# Design review: a minibinder against a CheW-like protein

The target is a CheW-like domain-containing protein from Priestia megaterium: MMKILTFYINNKKYGVSIDNIITIEKNDRKITDIPKTNSIIRGVVNVRSRICPVIDLRMYLENEENELNEDKKLILFDINEKNGALLVDNTDNIMDVDTENIEEFESDRVKTKVVNQDNDVFVLIEINDFDDFLEH

The starting design is a helical minibinder of 83 residues: SRRARIARIIARLLRDFERVMKRLLIKLAFIVMQAKQELRRQGSERARRAYRRTRRRALDVLDTVERRLGRHVRRERRALLAQ

A model of the two together, with the target as the first chain:
Amino acid sequence: MMKILTFYINNKKYGVSIDNIITIEKNDRKITDIPKTNSIIRGVVNVRSRICPVIDLRMYLENEENELNEDKKLILFDINEKNGALLVDNTDNIMDVDTENIEEFESDRVKTKVVNQDNDVFVLIEINDFDDFLEH
Amino acid sequence: SRRARIARIIARLLRDFERVMKRLLIKLAFIVMQAKQELRRQGSERARRAYRRTRRRALDVLDTVERRLGRHVRRERRALLAQ
């Protein structure tokens, strides 16, 4: 059993393991734009006196610029003692996922995991995939 | 140095390729899983044939894009290394 936080991007359901999740915040803080970036990093926010890069999951998943508004959420996470935030459209639930209900889809270069449990279908986001974005 | 710059360009090229393939894989995975859910709901031979067709088509698209885009990426890498 894994505990998964579900959320939405463009009306598609995704999930992330709560193992590295600190908290969920409303996007009511001003995201400070970073000059010269047209990338997955939308900007930075200041949380508990630390500067946290904001990962634009819409850009990462769909190559589309995000529309910022107060209804969006920030999922704060910690990996390798570095903080970051996932920008998502909305959060849903924390649910227990049986690992038997996780399927892996794979090509030569990339893979993804999909949960198909009961009436839920969603793609798993691996937090460790963003480690490289946090080093800059 | 020139070599360091070329290495960075190549690394970015490969990361961009992987990102495109990841996005495609995710889209196809949603489509295949929707067909699988329909098969579970109906349980019919027609639904089973539809699922198999959808899965096969998704794999064919993935393979075709990976081969064609990958060929272009490898050619670009070789050209950069030849400088």

The binder's first helix lies across target strands that present F105, V110, T112, V114, V121 and V123. A target loop carrying D108 and R109 borders one end of this mostly nonpolar surface, and E103, N116 and N119 border the other. The binder's second helix reaches the target near S107 and D108.

All structures and binding outcomes here are computed predictions, not laboratory measurements. Each round edits the reference, meaning the best design so far. Edited positions always belong to the binder, and the residues they touch belong to the target.

## The charged loop

Round 1 makes R40Q and E66D. R40 hydrogen-bonds to target N116, while E66 rests against the similarly charged D108. The pair is predicted to be helpful and enters the reference. Q40 keeps the hydrogen bond, and D66, still near D108, takes over from binder E18 as the salt-bridge partner of target R109. Either edit could account for the gain.

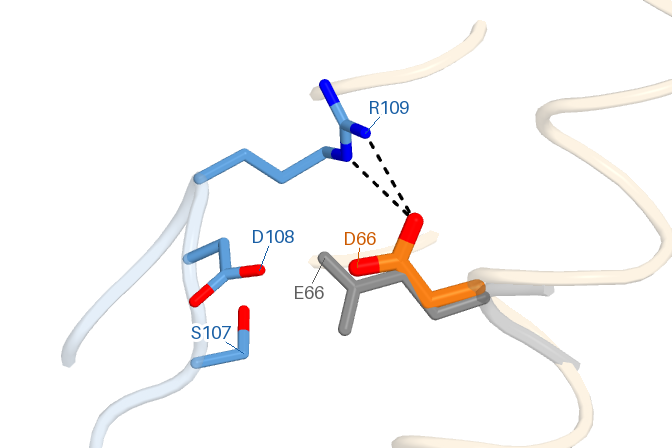
E66D, with the old side chain in gray, the new one in orange, and target S107, D108 and R109 in blue. Throughout, dashed lines are the polar contacts of just the one model drawn; the text goes by what most predictions agree on, which may be fewer bonds.

Round 2 combines Q34R, at a position with no steady target contact, and D66E, which lengthens the acid paired with R109. The predicted effect is neutral, so the reference stands. R34 finds no partner, while E66 exchanges the salt bridge for hydrogen bonds to S107 and the R109 backbone, apparently an even trade.

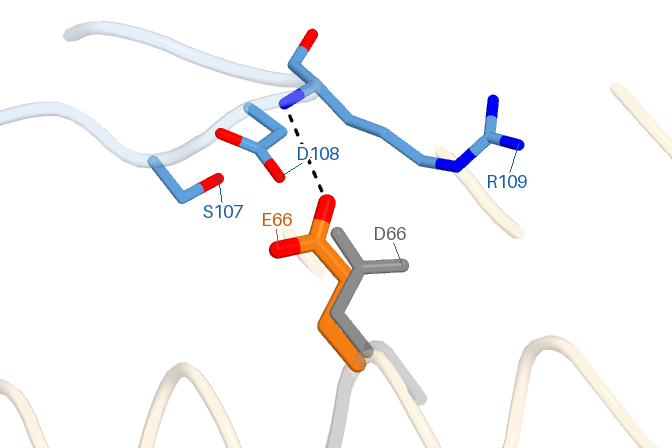
D66E beside target S107, D108 and R109.

## The strands around F105 and T112

Round 3 introduces L25A and I26M. L25 sits among target F105, V110, K111 and T112, and I26 touches T112 and V123. This is predicted to be very harmful. A25 reaches only V110, whereas M26 keeps its partners and adds I125. Lost packing at position 25 is a likely cause, though the longer methionine may also fit poorly.

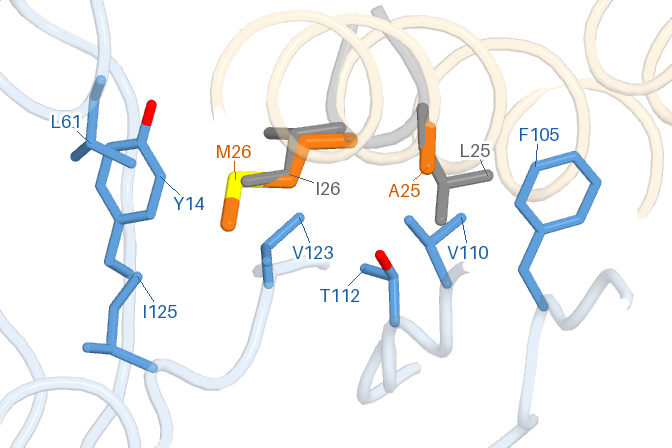
L25A and I26M among target residues including F105, V110, T112, V123 and I125.

Round 4 changes the same leucine with L25D and adds R55K, where arginine forms a salt bridge with target E103. The prediction is strongly harmful. D25 hydrogen-bonds to the side chain and backbone of T112, but K55 loses E103. Burying a carboxylate beside F105 and V110 probably costs more than those bonds repay.

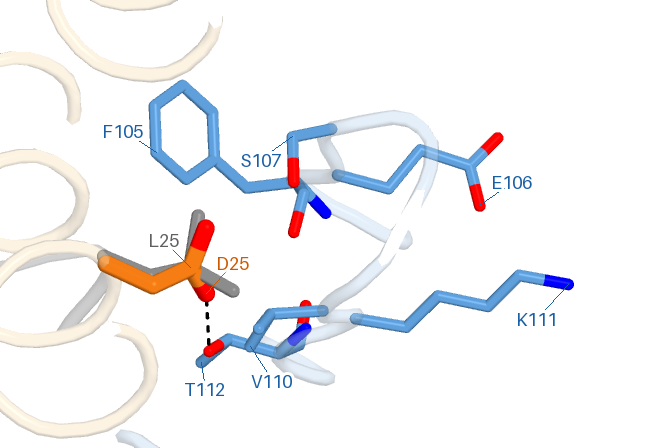
L25D with target F105, V110, T112 and their neighbors.

Round 5 makes F17L, M21N, A29I and L62F. F17 touches target R109, M21 touches R109 and V110, A29 meets F105, and L62 meets S107. Together the edits are predicted to be harmful. I29 extends to T112 and V114, and F62 to V110, but L17 loses contact and N21 only grazes V110. The added bulk may fail to make up for thinner packing at the loop.

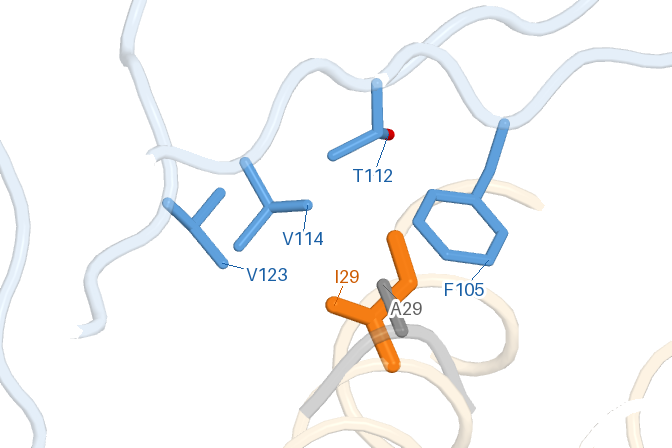
A29I facing target F105, T112, V114 and V123.

Round 6 brings E18D, L25Q, I26V and A29G. E18 only brushes target R109 and V110, while L25, I26 and A29 cover the patch around F105, T112 and V123. The set is predicted to be helpful, and all four edits carry forward.

Q25 retains leucine's packing partners and hydrogen-bonds to the backbones of F105, V110 and T112, as well as the T112 side chain. D18 forms a salt bridge with R109, V26 touches only V123, and G29 makes little contact. A neutral amide can both donate and accept hydrogen bonds, which plausibly suits these backbone groups, and its smaller neighbors may let it settle closer. No edit is tested alone, however.

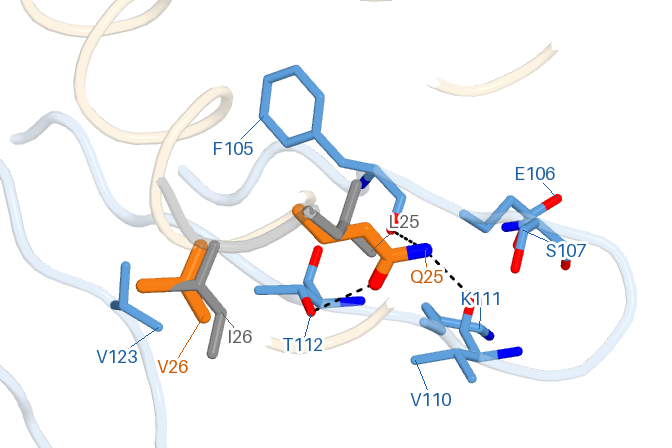
L25Q and I26V with target residues including F105, V110, T112 and V123.

## The flanks near Y14 and N116

Round 7 tries K22Q and F30A. K22 lies against target Y60 and V110 and hydrogen-bonds to T112 and the K111 backbone. F30 nestles among K12, Y14, F122 and V123. The change is predicted to be harmful. The binder adopts a different pose in which neither new residue holds a contact, suggesting that one or both original side chains help position the helix.

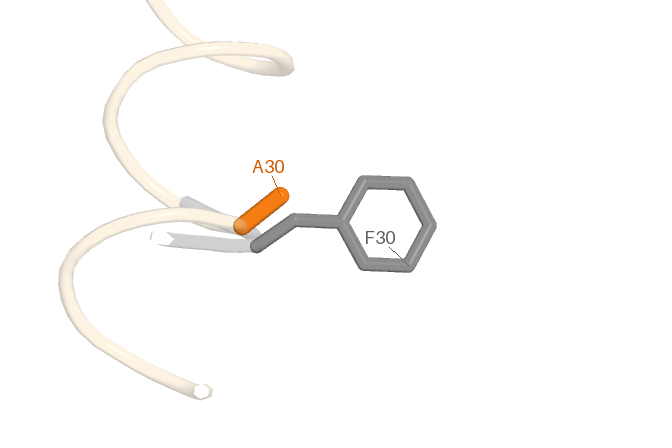
F30A, with the old binder laid onto the new pose and no target residue close enough to draw.

Round 8 pairs Q40L with L62H, replacing a hydrogen-bond partner of target N116 and a leucine resting on F105. The modelled effect is harmful. H62 touches F105 and S107, but L40 has no steady contact. The lost hydrogen bond could be responsible, as could placing a more polar side chain against F105.

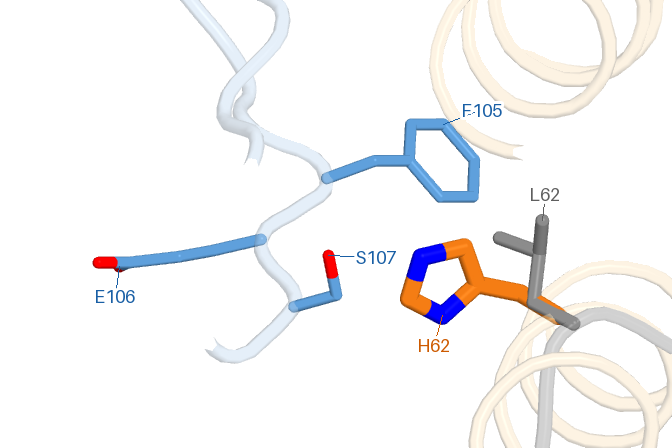
L62H near target F105, E106 and S107.

Round 9 makes Q37Y and R55N. Q37 touches target V121 and hydrogen-bonds to the N119 backbone, while R55 pairs with E103. These edits are predicted to be very harmful. The pose changes, leaving both new residues without steady partners. Tyrosine may be too large for the amide's place, although its effect cannot be separated from the loss of the salt bridge.

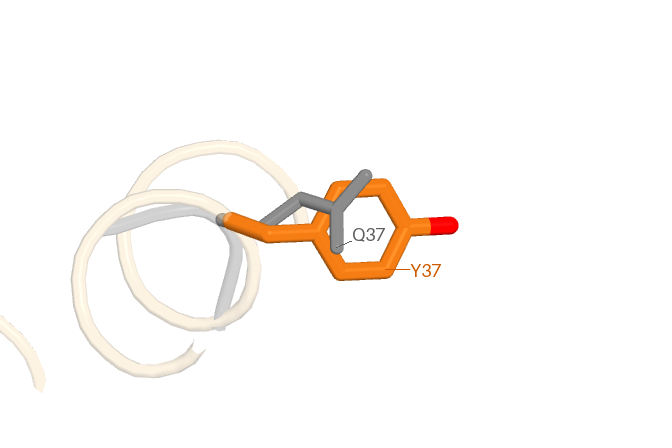
Q37Y, with the old binder overlaid on the new pose and no target residue within drawing range.

Round 10 alters the same glutamine with Q37E, and the leucine on target F105 with L62M. The result is predicted to be harmful. M62 still meets F105 and E37 still meets V121, but the bond to the N119 backbone disappears. A likely reason is that glutamate, despite its similar shape, lacks the amide's hydrogen-bond donor.

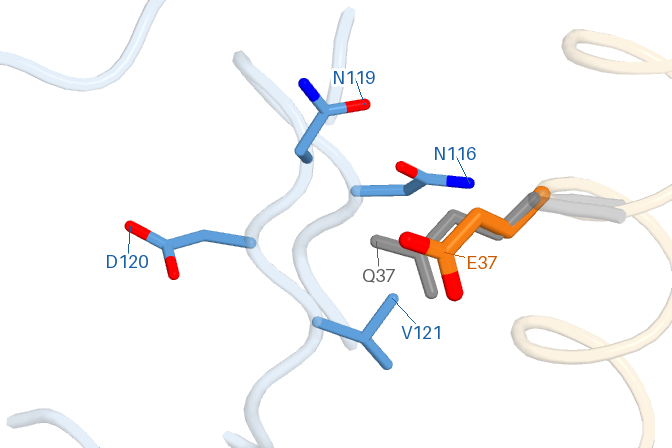
Q37E beside target N116, N119, D120 and V121.

Round 11 combines F30Y, Y51F, R55Q and D66L. F30 occupies the patch at target Y14, Y51 grazes E103, R55 pairs with that acid, and D66 contacts S107 and the D108 backbone. The combination is predicted to be harmless but no better, and is not kept. The binder takes a different pose with none of the four in steady contact. The contacts do not explain the even result, which says little about tolerance in the reference pose.

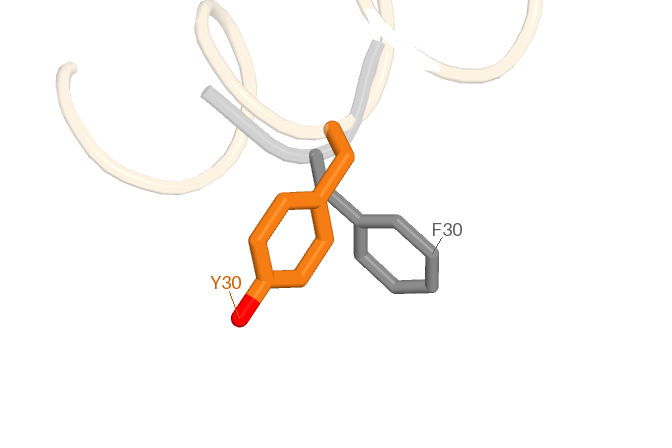
F30Y, with the old binder superimposed on the new pose and no target residue near enough to show.

## The middle of the first helix

Round 12 makes Q25V and G29Y. Q25 hydrogen-bonds to the target backbone, and G29 lightly touches F105 and V114. The predicted outcome is severely harmful. V25 retains only packing with F105 and T112, while Y29 spreads over F105, V114, V121 and V123. Binder K22 also loses its bond to target K111. Valine cannot replace the amide's bonds, and the ring may wedge the helix away.

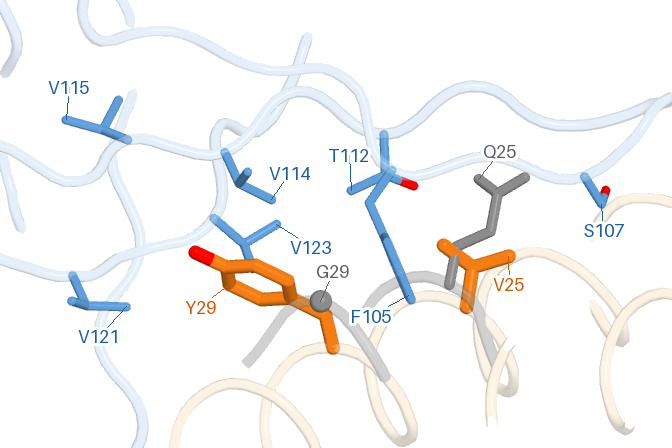
Q25V and G29Y with target residues including F105, T112, V114, V121 and V123.

Round 13 applies K22S and F30L to the lysine bonded to target K111 and T112 and the ring beside Y14. This is predicted to be highly harmful. The pose changes, and neither replacement keeps a steady contact. With serine at 22, a merely hydrophobic residue at 30 seems insufficient to hold the arrangement.

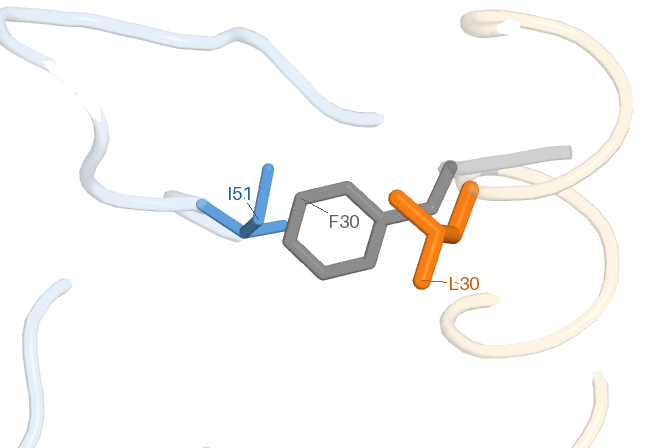
F30L, with the old binder laid onto the new pose and target I51 drawn.

Round 14 restores two starting residues through Q25L and G29A, replacing the backbone-bonding amide and the glycine near target F105. The reversal is predicted to be harmful. L25 fills much the same space without the hydrogen bonds, A29 touches F105, and binder K22 loses target Y60 and T112. This supports a contribution from Q25, G29 or both to the gain in round 6.

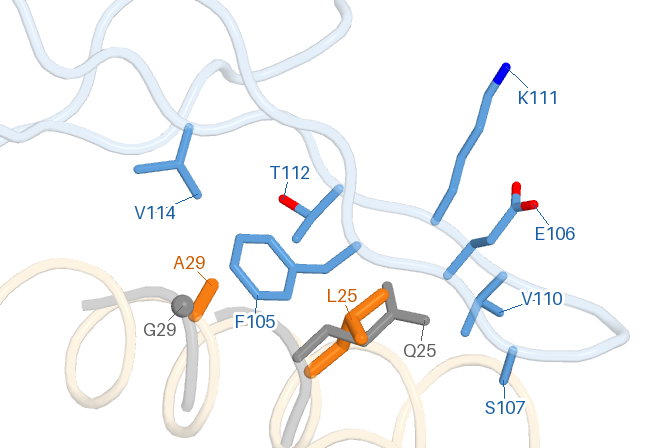
Q25L and G29A near target F105, V110, T112, V114 and adjacent residues.

Round 15 makes L14Y, Q25M, G29A and D66E. Besides the same central pair, it changes L14, which touches target R109, and D66, which meets S107 and D108. The edits are predicted to be harmless overall, and the reference is unchanged. Y14 stays on R109, A29 meets F105, M25 extends its packing to S107, and E66 hydrogen-bonds to S107 and the loop backbone. These contacts may offset the loss of glutamine's bonds.

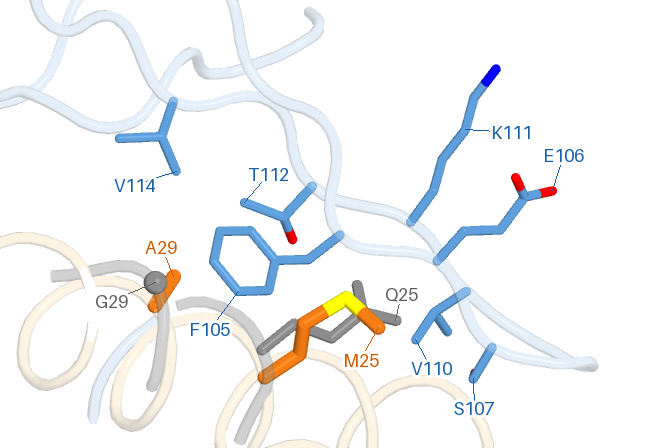
Q25M and G29A with target residues including F105, S107, V110 and T112.

## The V123 surface and the ends of the site

Round 16 introduces L14E, V26W, V32L and R55K, whose original residues contact target R109, V123, F105 and E103, respectively. The set is predicted to be very harmful. The pose shifts, all four positions disengage, and binder D18 no longer lies against target R109 and V110. Crowding by tryptophan in a valine's space is plausible, but the other edits may share the blame.

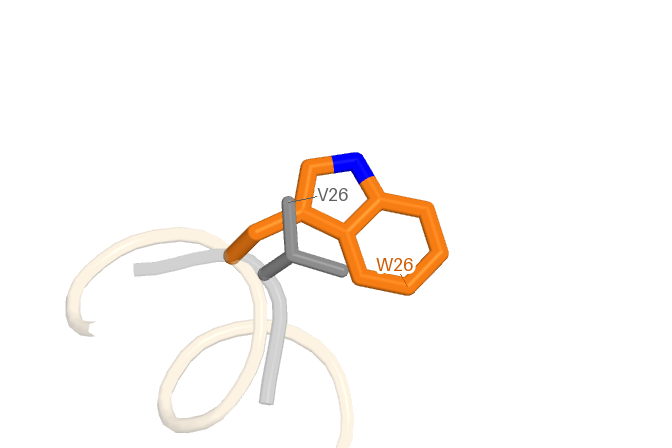
V26W, with the old binder placed over the new pose and no target residue close enough to appear.

Round 17 tests V26M and K36I. V26 rests on target V123, and K36 only skims E103 and N116. The prediction is strongly harmful. No reliable pose emerges, so contacts cannot explain the result. Rounds 3 and 16 also enlarge position 26, which hints at limited room there.

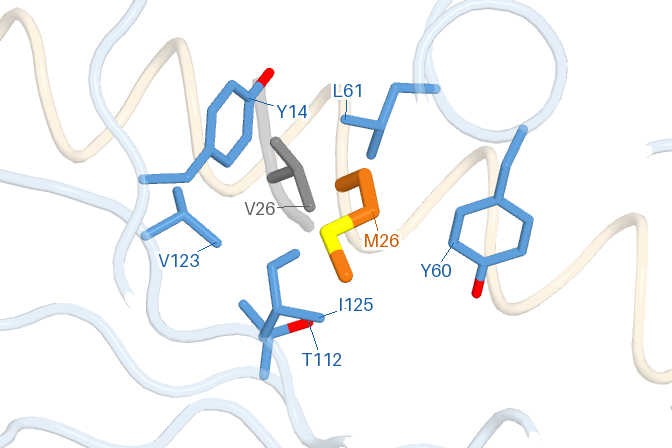
V26M with target Y14, Y60, L61, T112, V123 and I125.

Round 18 makes L14F and Q37N. L14 touches target R109, and Q37 contacts V121 and the N119 backbone. The pair is predicted to be helpful and is kept. F14 stays against R109, while N37 keeps V121 and moves its hydrogen bond to N116. Elsewhere, binder Q25 gains a bond to target S107, binder Q34 reaches V121, and binder R74 forms a salt bridge with D108. An aromatic face may suit the arginine, and the shorter amide may seat the helix better, but their shares are unresolved.

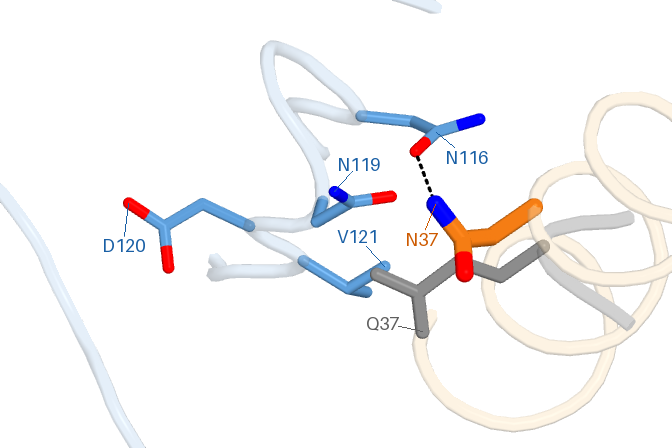
Q37N beside target N116, N119, D120 and V121.

## The whole interface

The best design overall is the reference after round 18: SRRARIARIIARLFRDFDRVMKRLQVKLGFIVMQAKNELQRQGSERARRAYRRTRRRALDVLDTVDRRLGRHVRRERRALLAQ

It carries L14F, E18D, L25Q, I26V, A29G, Q37N, R40Q and E66D. It is predicted to be far better than the start, with a confidently modelled interface.

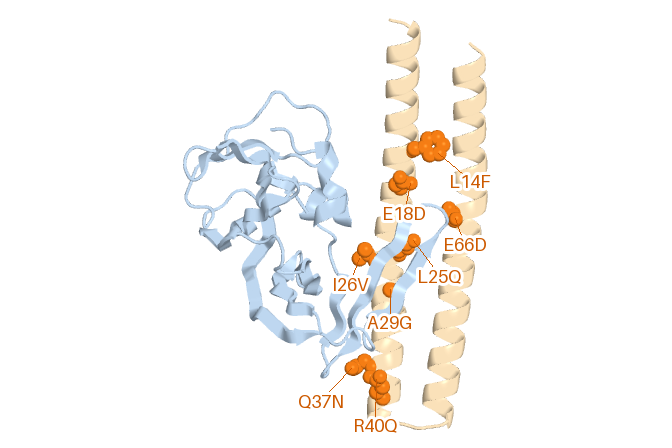
The final complex, with the target in pale blue, the binder in pale orange, and side chains that differ from the start as orange spheres.

Because every round changes several residues, preferences at single positions remain inferences. At the center, the predictions favor glutamine at binder position 25, where it both packs and bonds to the target backbone, together with valine at 26 and glycine at 29. Methionine at 25 with alanine at 29 is tolerated alongside other edits. Designs with alanine, valine or aspartate at 25, methionine or tryptophan at 26, or a bulky residue at 29 all fare worse.

On the flanks, the predictions favor keeping binder K22 and F30, since every round that changes them alters the pose. They also favor neutral amides at 37 and 40 facing target N116, rather than an acid or ring at 37 or leucine at 40. Binder L62 against target F105 and binder R55 against target E103 appear worth retaining.

At the charged loop, the favored design surrounds target R109 with phenylalanines at 14 and 17 and aspartate at 18, and keeps binder M21 on target V110. Either aspartate or glutamate appears to suit position 66.